Interviewer: A lysine juts from a loop at this site on the target, a probable 2-phosphosulfolactate phosphatase from Bacillales, offering both a charged tip and a greasy stem.

The target's sequence is: MPIAIYQGHHHSLAPADINIVIDVIRAFTVAHYAFIGGAKEILLVRTADEAFALKDTYPDYVLTGEEKGVGISGFDLDNSPKRMAGQNMTDKSLIQKTTNGVTAALGALNAKHLFVTGFSNAKTTAQHVKKLVANDCVINIVASHPSGDDDMACAEYIKGIIEGTNVVTAAEAIERIKGSSVAEKFFDCRQPLFDSEDIVYCTKELTGDFVMKVKQDGEVPTIERVII

The starting minibinder, 89 residues long, is: MTLLGFLYSVLGILREILADPEDSNWRDASGMYKTLIEELDKIDAENKDHKKAVREHLLKLAKTVEPEKSIKLIKEAVAVFEKIVEEEQ

Modelled complex:
């Protein structure tokens, strides 16, 4: 089964049966913890203006997201998995806008199945995809950040599980995530706007019973929790 | 948070934008700059003129949507913020 890795979100993806979009620091780690916290769904938007328009229609929806790693004025939450993990999201619908991960997911809608993940749900997602694939399935894996090794390490980890090669181990992926250029500002004590505890959440591999799949049958593309 | 710590974080962000100006979505940055102003307003800075200058530059950035004008304003902000960092140390 052919598996291609794309880095960045400006690519025109080849047709595929399955697309897997990765954003480790922080977008899809945030999404994972939202679903652990009981979230119903996560609506994906390209712009803050789209997010506010949806909030006007659905005042009970939770706005979450960031621009260049910084929260957006008027949103309910920023893009911190530490902060999301502290929330009770039971039956909440979220609206998410991020620089890389959400944009990459919205550019990857051309497959029969679109999954999104960070590292925290990567093994569960890869094992689920491995069970779904036939011998001739075409798979694209998208490392959302245009230059970050965090998403690439996770992409190679997932590819290795699906292929049964296991070339990148969980421990190796964690080391590459922590050492990535994307992670540097979170460990820089001179940059207090960025909290290193978020990287702890981004590097913790969890065992779970669901994957995050994007559906397109609603007003906007939406992440749903799929029990496996 | 101190004004100096705040400026180190902001300079990191602005330099990241300048390193890849073709990839940036300037329309989405307004919400970020407004958040930065909100964070700045919480800081009790010893030098009120420094805080005011930082705020004025962030406000210009928040109001600007044209990419070439935004890049020019970011470069101006970086130059001013670097000078303030030197003076605050």
């Amino acid at each position: 089964m052919p598996i291609a890795i794309y880095q960045g979100h400006h690519h025109s993806l080849a047709p595929a049966d399955i697309n897997i979009v990765i954003d480790v620091i922080r977008a899809f780690t945030v999404a994972h913890y939202a679903f652990i916290g009981g979230a119903k769904e996560i609506l994906l938007v390209r712009t803050a203006d789209e997010a506010f328009a949806l909030k006007d229609t659905y005042p009970d929806y939770v706005l979450t997201g960031e621009e260049k790693g910084v929260g957006i004025s008027g949103f309910d939450l920023d893009n911190s998995p530490k902060r999301m993990a502290g929330q009770n999201m039971t039956d909440k619908s979220l609206i998410q806008k991020t620089t890389n991960g959400v944009t990459a997911a919205l550019g990857a809608l051309n497959a029969k199945h679109l999954f999104v993940t960070g590292f925290s749900n990567a093994k569960t997602t890869a094992q689920h995809v491995k069970k779904l694939v036939a011998n001739d399935c075409v798979i694209n894996i998208v490392a959302s950040h245009p230059s970050g090794d965090d998403d690439m390490a996770c992409a190679e980890y997932i590819k290795g599980i699906i292929e049964g090669t296991n070339v990148v181990t969980a421990a190796e992926a964690i080391e590459r995530i922590k050492g990535s250029s994307v992670a540097e500002k979170f460990f820089d004590c001179r940059q207090p706007l960025f909290d290193s505890e978020d990287i702890v959440y981004c590097t913790k591999e969890l065992t779970g019973d669901f994957v995050m799949k994007v559906k397109q049958d609603g007003e906007v593309p939406t992440i749903e929790r799929v029990i496996i | 948070m101190t004004l100096l710590g705040f400026l180190y974080s902001v300079l990191g962000i602005l330099r990241e934008i300048l390193a890849d100006p073709e990839d940036s979505n300037w329309r989405d940055a307004s919400g970020m700059y407004k958040t930065l102003i909100e964070e700045l307003d919480k800081i009790d800075a010893e030098n009120k003129d420094h805080k005011k200058a930082v705020r004025e530059h962030l406000l210009k950035l928040a109001k600007t949507v044209e990419p070439e004008k935004s890049i020019k304003l970011i470069k101006e902000a970086v130059a001013v913020f670097e000078k303030i960092v030197e003076e605050e140390q």

How do they meet?

Designer: That lysine, K68, belongs to the target's E67 to S73 loop, which lies along the binder's second helix. The first helix reaches both K68 and another target loop, R190 to F194. All structures and binding effects here are computed, not measured.

Interviewer: Does R27->N give this binder better affinity than the starting design has?

Designer: Yes, better predicted affinity. In the second helix, R27 forms a salt bridge with target D49, which asparagine only grazes. The contacts don't explain the gain, but this variant becomes the incumbent, the design to build on.

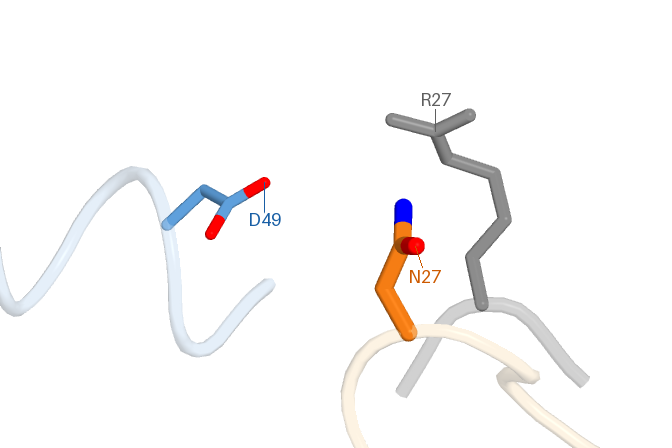
R27->N beside target D49, with the old side chain gray, the new one orange and target residues blue. Dashes in these pictures mark polar contacts in a single prediction; the text goes by what most predictions agree on, which may be fewer bonds.

Interviewer: Would you expect G31->E to help the binder engage the target?

Designer: No, it is predicted to hinder engagement. This second-helix position keeps its backbone hydrogen bond to target S73, and glutamate adds contact with target I72, but binder D23 loses its backbone hydrogen bond to K68. A side chain here may nudge the loop out of register, so glycine stays.

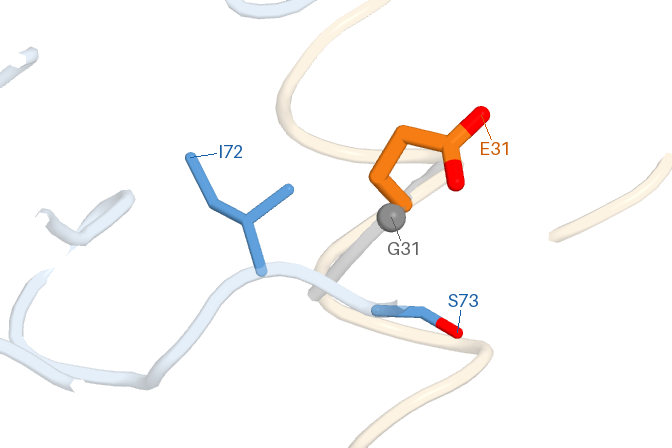
G31->E with target I72 and S73.

Interviewer: So if I introduce D28->R, does binding go down?

Designer: Yes, predicted binding drops. D28, in the second helix, forms a salt bridge with target K97, hydrogen-bonds to the backbone of target A48 and rests against T47 and E67. Arginine merely brushes E67. New backbone hydrogen bonds from binder G31 and M32 to E67 apparently cannot compensate, and aspartate stays.

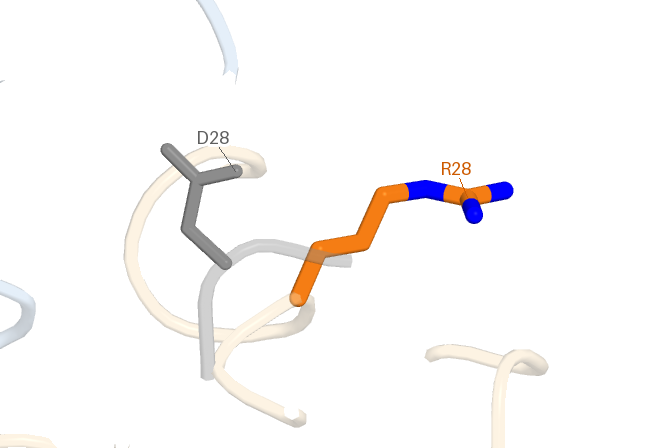
D28->R, with the old binder laid onto the new pose.

Interviewer: Is S24->T likely to strengthen binding?

Designer: Yes, according to the prediction. In the loop between the first two helices, serine hardly reaches target E67 and K68. Threonine lies against K68 and hydrogen-bonds to it, while binder N25 gains a backbone hydrogen bond to E67. The extra methyl may help settle the loop. This mutation is carried forward.

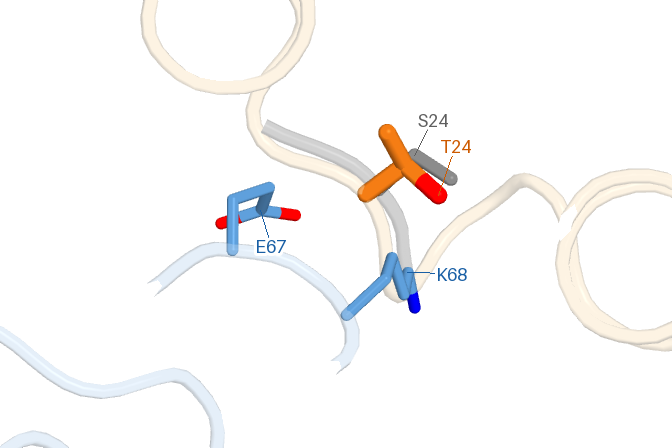
S24->T with target E67 and K68.

Interviewer: Does I17->D weaken binding?

Designer: Yes, the predicted loss is large. I17, in the first helix, leans on target K68, and aspartate forms a salt bridge there instead. Meanwhile binder D23 loses its salt bridge and backbone hydrogen bond to that lysine, and T24 loses its packing. The new charge may draw K68 away from those partners. Isoleucine stays.

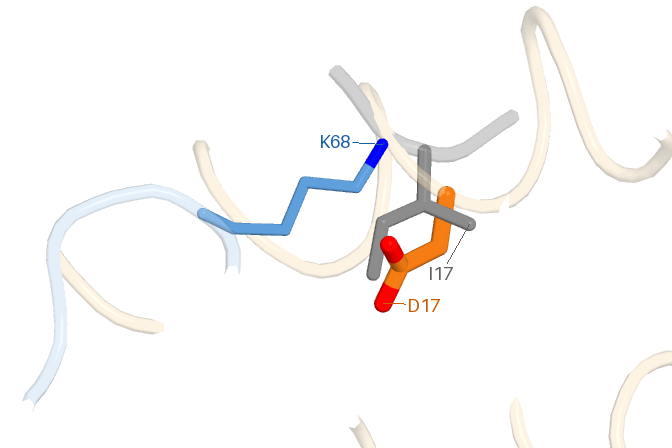
I17->D with target K68.

Interviewer: Does H57->Q weaken or strengthen binding?

Designer: Neither; modelled binding is steady. Neither side chain makes lasting contact with the target from this third-helix position, and the incumbent keeps histidine.

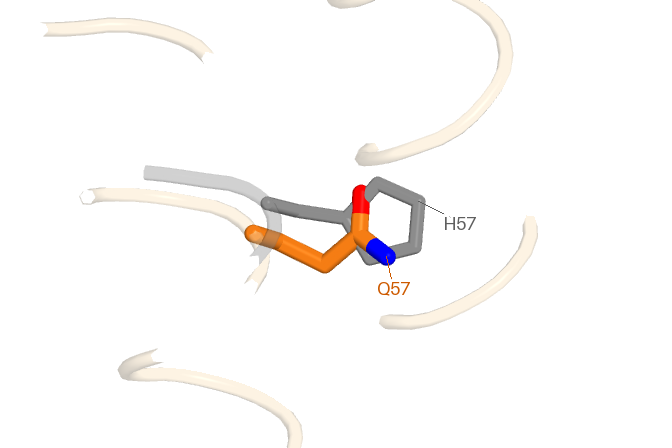
H57->Q on the binder.

Interviewer: Does I13->H give better affinity than the incumbent has?

Designer: No, far poorer predicted affinity. I13, in the first helix, sits against target F194. With histidine, the binder cannot be placed reliably, so its contacts are unknown. A polar ring presumably suits this hydrophobic spot badly, and the mutation is dropped.

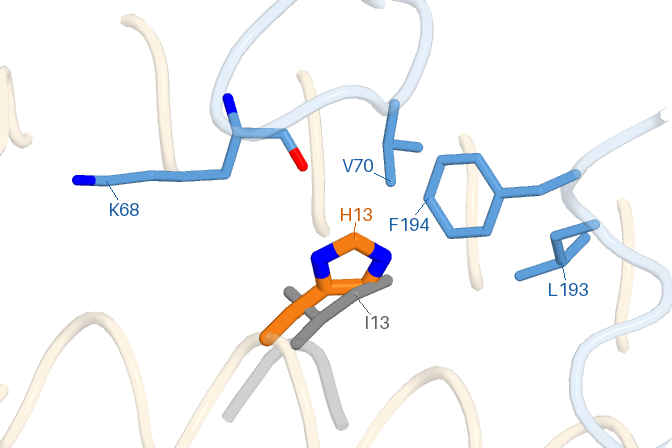
I13->H with target K68, V70, L193 and F194.

Interviewer: Would you expect Y8->D to help engagement?

Designer: No, the prediction is that it hinders. The first-helix tyrosine lies against target R190, whereas aspartate scarcely reaches it, and binder N25 loses its backbone hydrogen bond to target E67. An opposite charge near the arginine yields no salt bridge here. The incumbent stands.

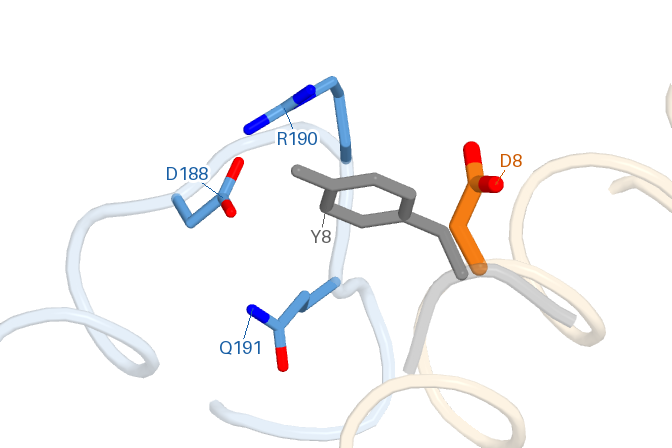
Y8->D with target D188, R190 and Q191.

Interviewer: If I introduce F6->M, does binding go down?

Designer: No, computed binding holds steady. Both side chains only skim target P192 from the first helix, so little seems at stake. Phenylalanine remains.

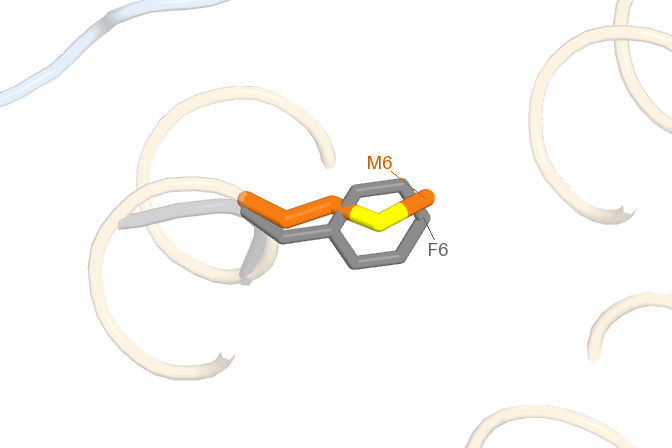
F6->M on the binder.

Interviewer: Is L36->Q likely to strengthen binding?

Designer: No, it is predicted to weaken it greatly. L36, in the second helix, nestles against target V70, and glutamine nearly loses that contact. Binder I13 gains contact with K68, but N25 loses its backbone hydrogen bond to target E67. An amide is probably a poor partner for valine, so leucine stays.

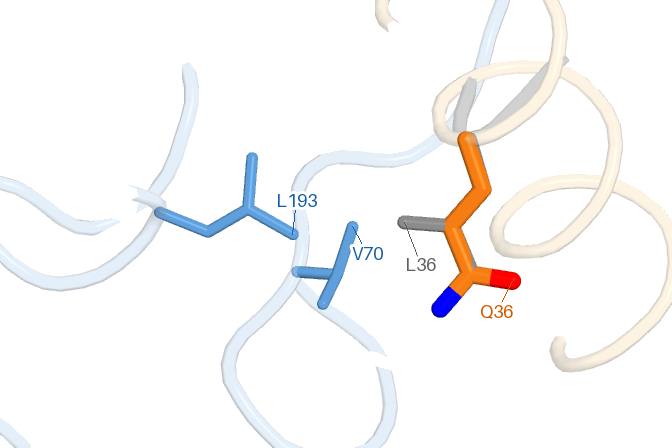
L36->Q with target V70 and L193.

Interviewer: Does Y8->N weaken binding?

Designer: No, it strengthens predicted binding and joins the incumbent. Asparagine gives up tyrosine's packing against target R190 and only brushes R190 and Q191, so the contacts don't account for the gain. Since similarly sized aspartate fares worse, its trouble may be the negative charge, perhaps near target D188, rather than the missing ring.

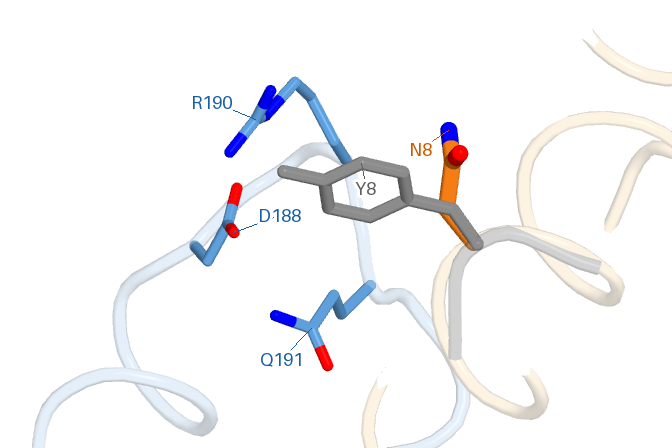
Y8->N with target D188, R190 and Q191.

Interviewer: Does L36->R weaken or strengthen binding?

Designer: It weakens predicted binding severely. Leucine fits against target V70, while the arginine variant has no dependable bound arrangement. Together with glutamine, that suggests this position needs a nonpolar side chain. Leucine is kept.

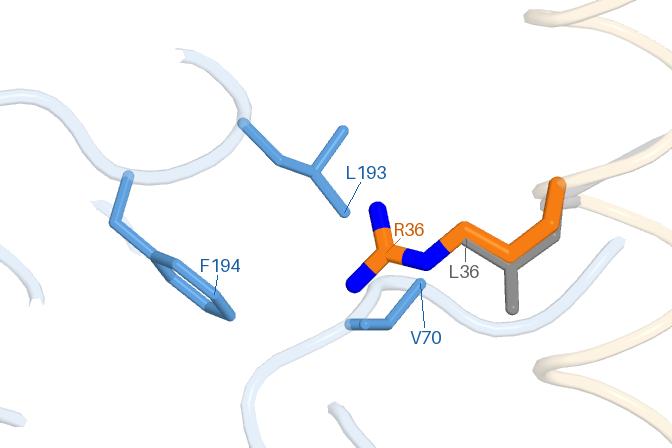
L36->R laid onto the earlier design's pose, with target V70, L193 and F194.

Interviewer: Does M32->I give better affinity than the incumbent has?

Designer: No, poorer modelled affinity. From the second helix, methionine spans target E67, K68 and V70. Isoleucine keeps E67 and V70 but misses K68, probably because it is shorter and branched. Methionine stays.

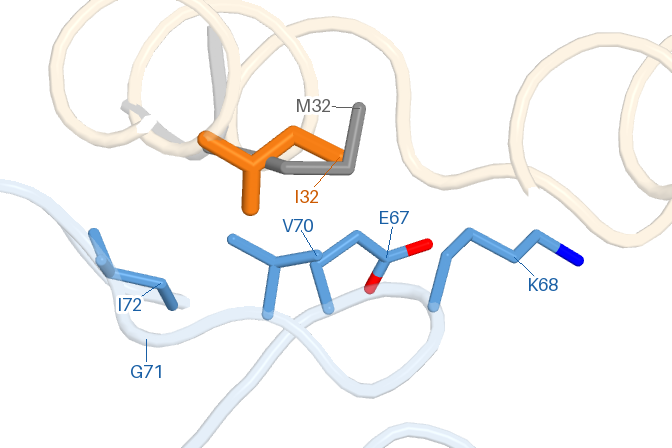
M32->I with target E67, K68, V70, G71 and I72.

Interviewer: Would you expect I13->F to help engagement?

Designer: No, it is predicted to hinder it badly. In place of isoleucine's fit against target F194, there is again no trustworthy placement. Phenylalanine is hydrophobic, so polarity alone cannot explain both mutations here; a ring may simply be the wrong shape. Isoleucine remains.

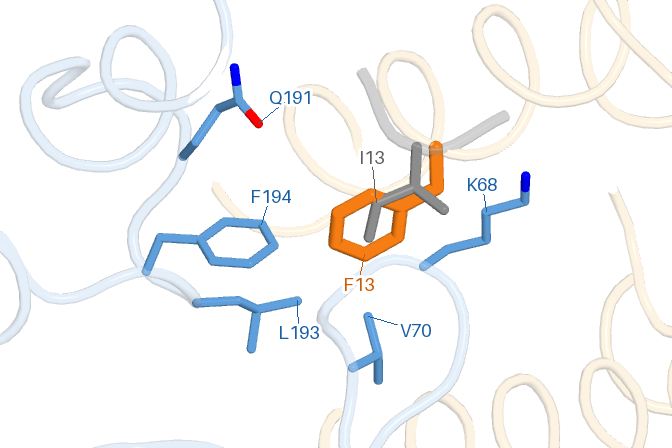
I13->F with target K68, V70, Q191, L193 and F194.

Interviewer: So if I introduce D23->Q, does binding go down?

Designer: No, it holds about steady in the prediction. This loop residue keeps its backbone hydrogen bond to K68 but trades the salt bridge for a hydrogen bond to target H10, while binder I13 gains contact with K68. These changes may cancel out, and aspartate is retained.

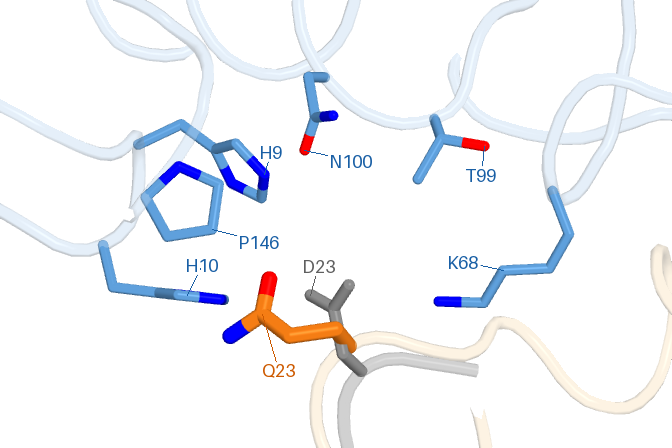
D23->Q with target residues including H9, H10 and K68.

Interviewer: Which design comes out best overall?

Designer: The one carrying R27->N + S24->T + Y8->N, which is predicted to bind far better than the start, with a confidently modelled interface.

Its sequence is: MTLLGFLNSVLGILREILADPEDTNWNDASGMYKTLIEELDKIDAENKDHKKAVREHLLKLAKTVEPEKSIKLIKEAVAVFEKIVEEEQ

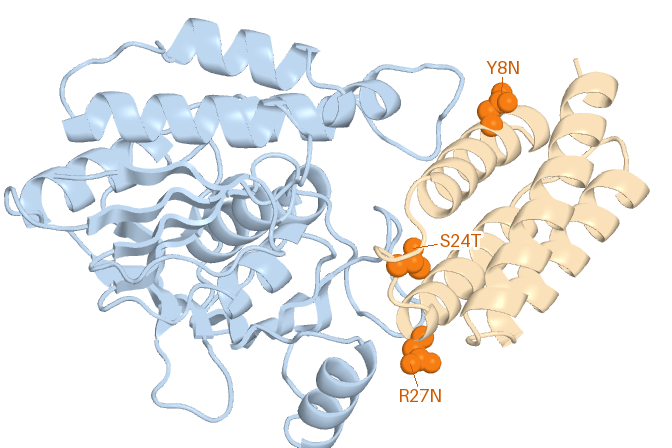
The final complex, with the target pale blue, the binder pale orange and the side chains of R27->N + S24->T + Y8->N as orange spheres.

Interviewer: What does this target want from a binder?

Designer: The predictions favor aliphatic side chains at binder I13 and L36, against target F194 and V70 respectively. They also favor surrounding target K68, with binder I17, T24 and the long, flexible M32 against it and D23 holding it through a backbone hydrogen bond. D23's charge appears negotiable, whereas binder position 28 seems to need its acid for target K97. Glycine suits position 31, where the backbones meet, and binder T35 and E38 add hydrogen bonds to target S73, though no variant tests them. Neutral asparagine is favored at binder positions 8 and 27, for unclear reasons.

On the binder, the predictions argue most strongly against rings at 13, polar or charged side chains at 36 and aspartate at 17, and also against aspartate at 8, arginine at 28, glutamate at 31 and isoleucine at 32. They favor preserving the fit around K68 over adding a salt bridge that disturbs it.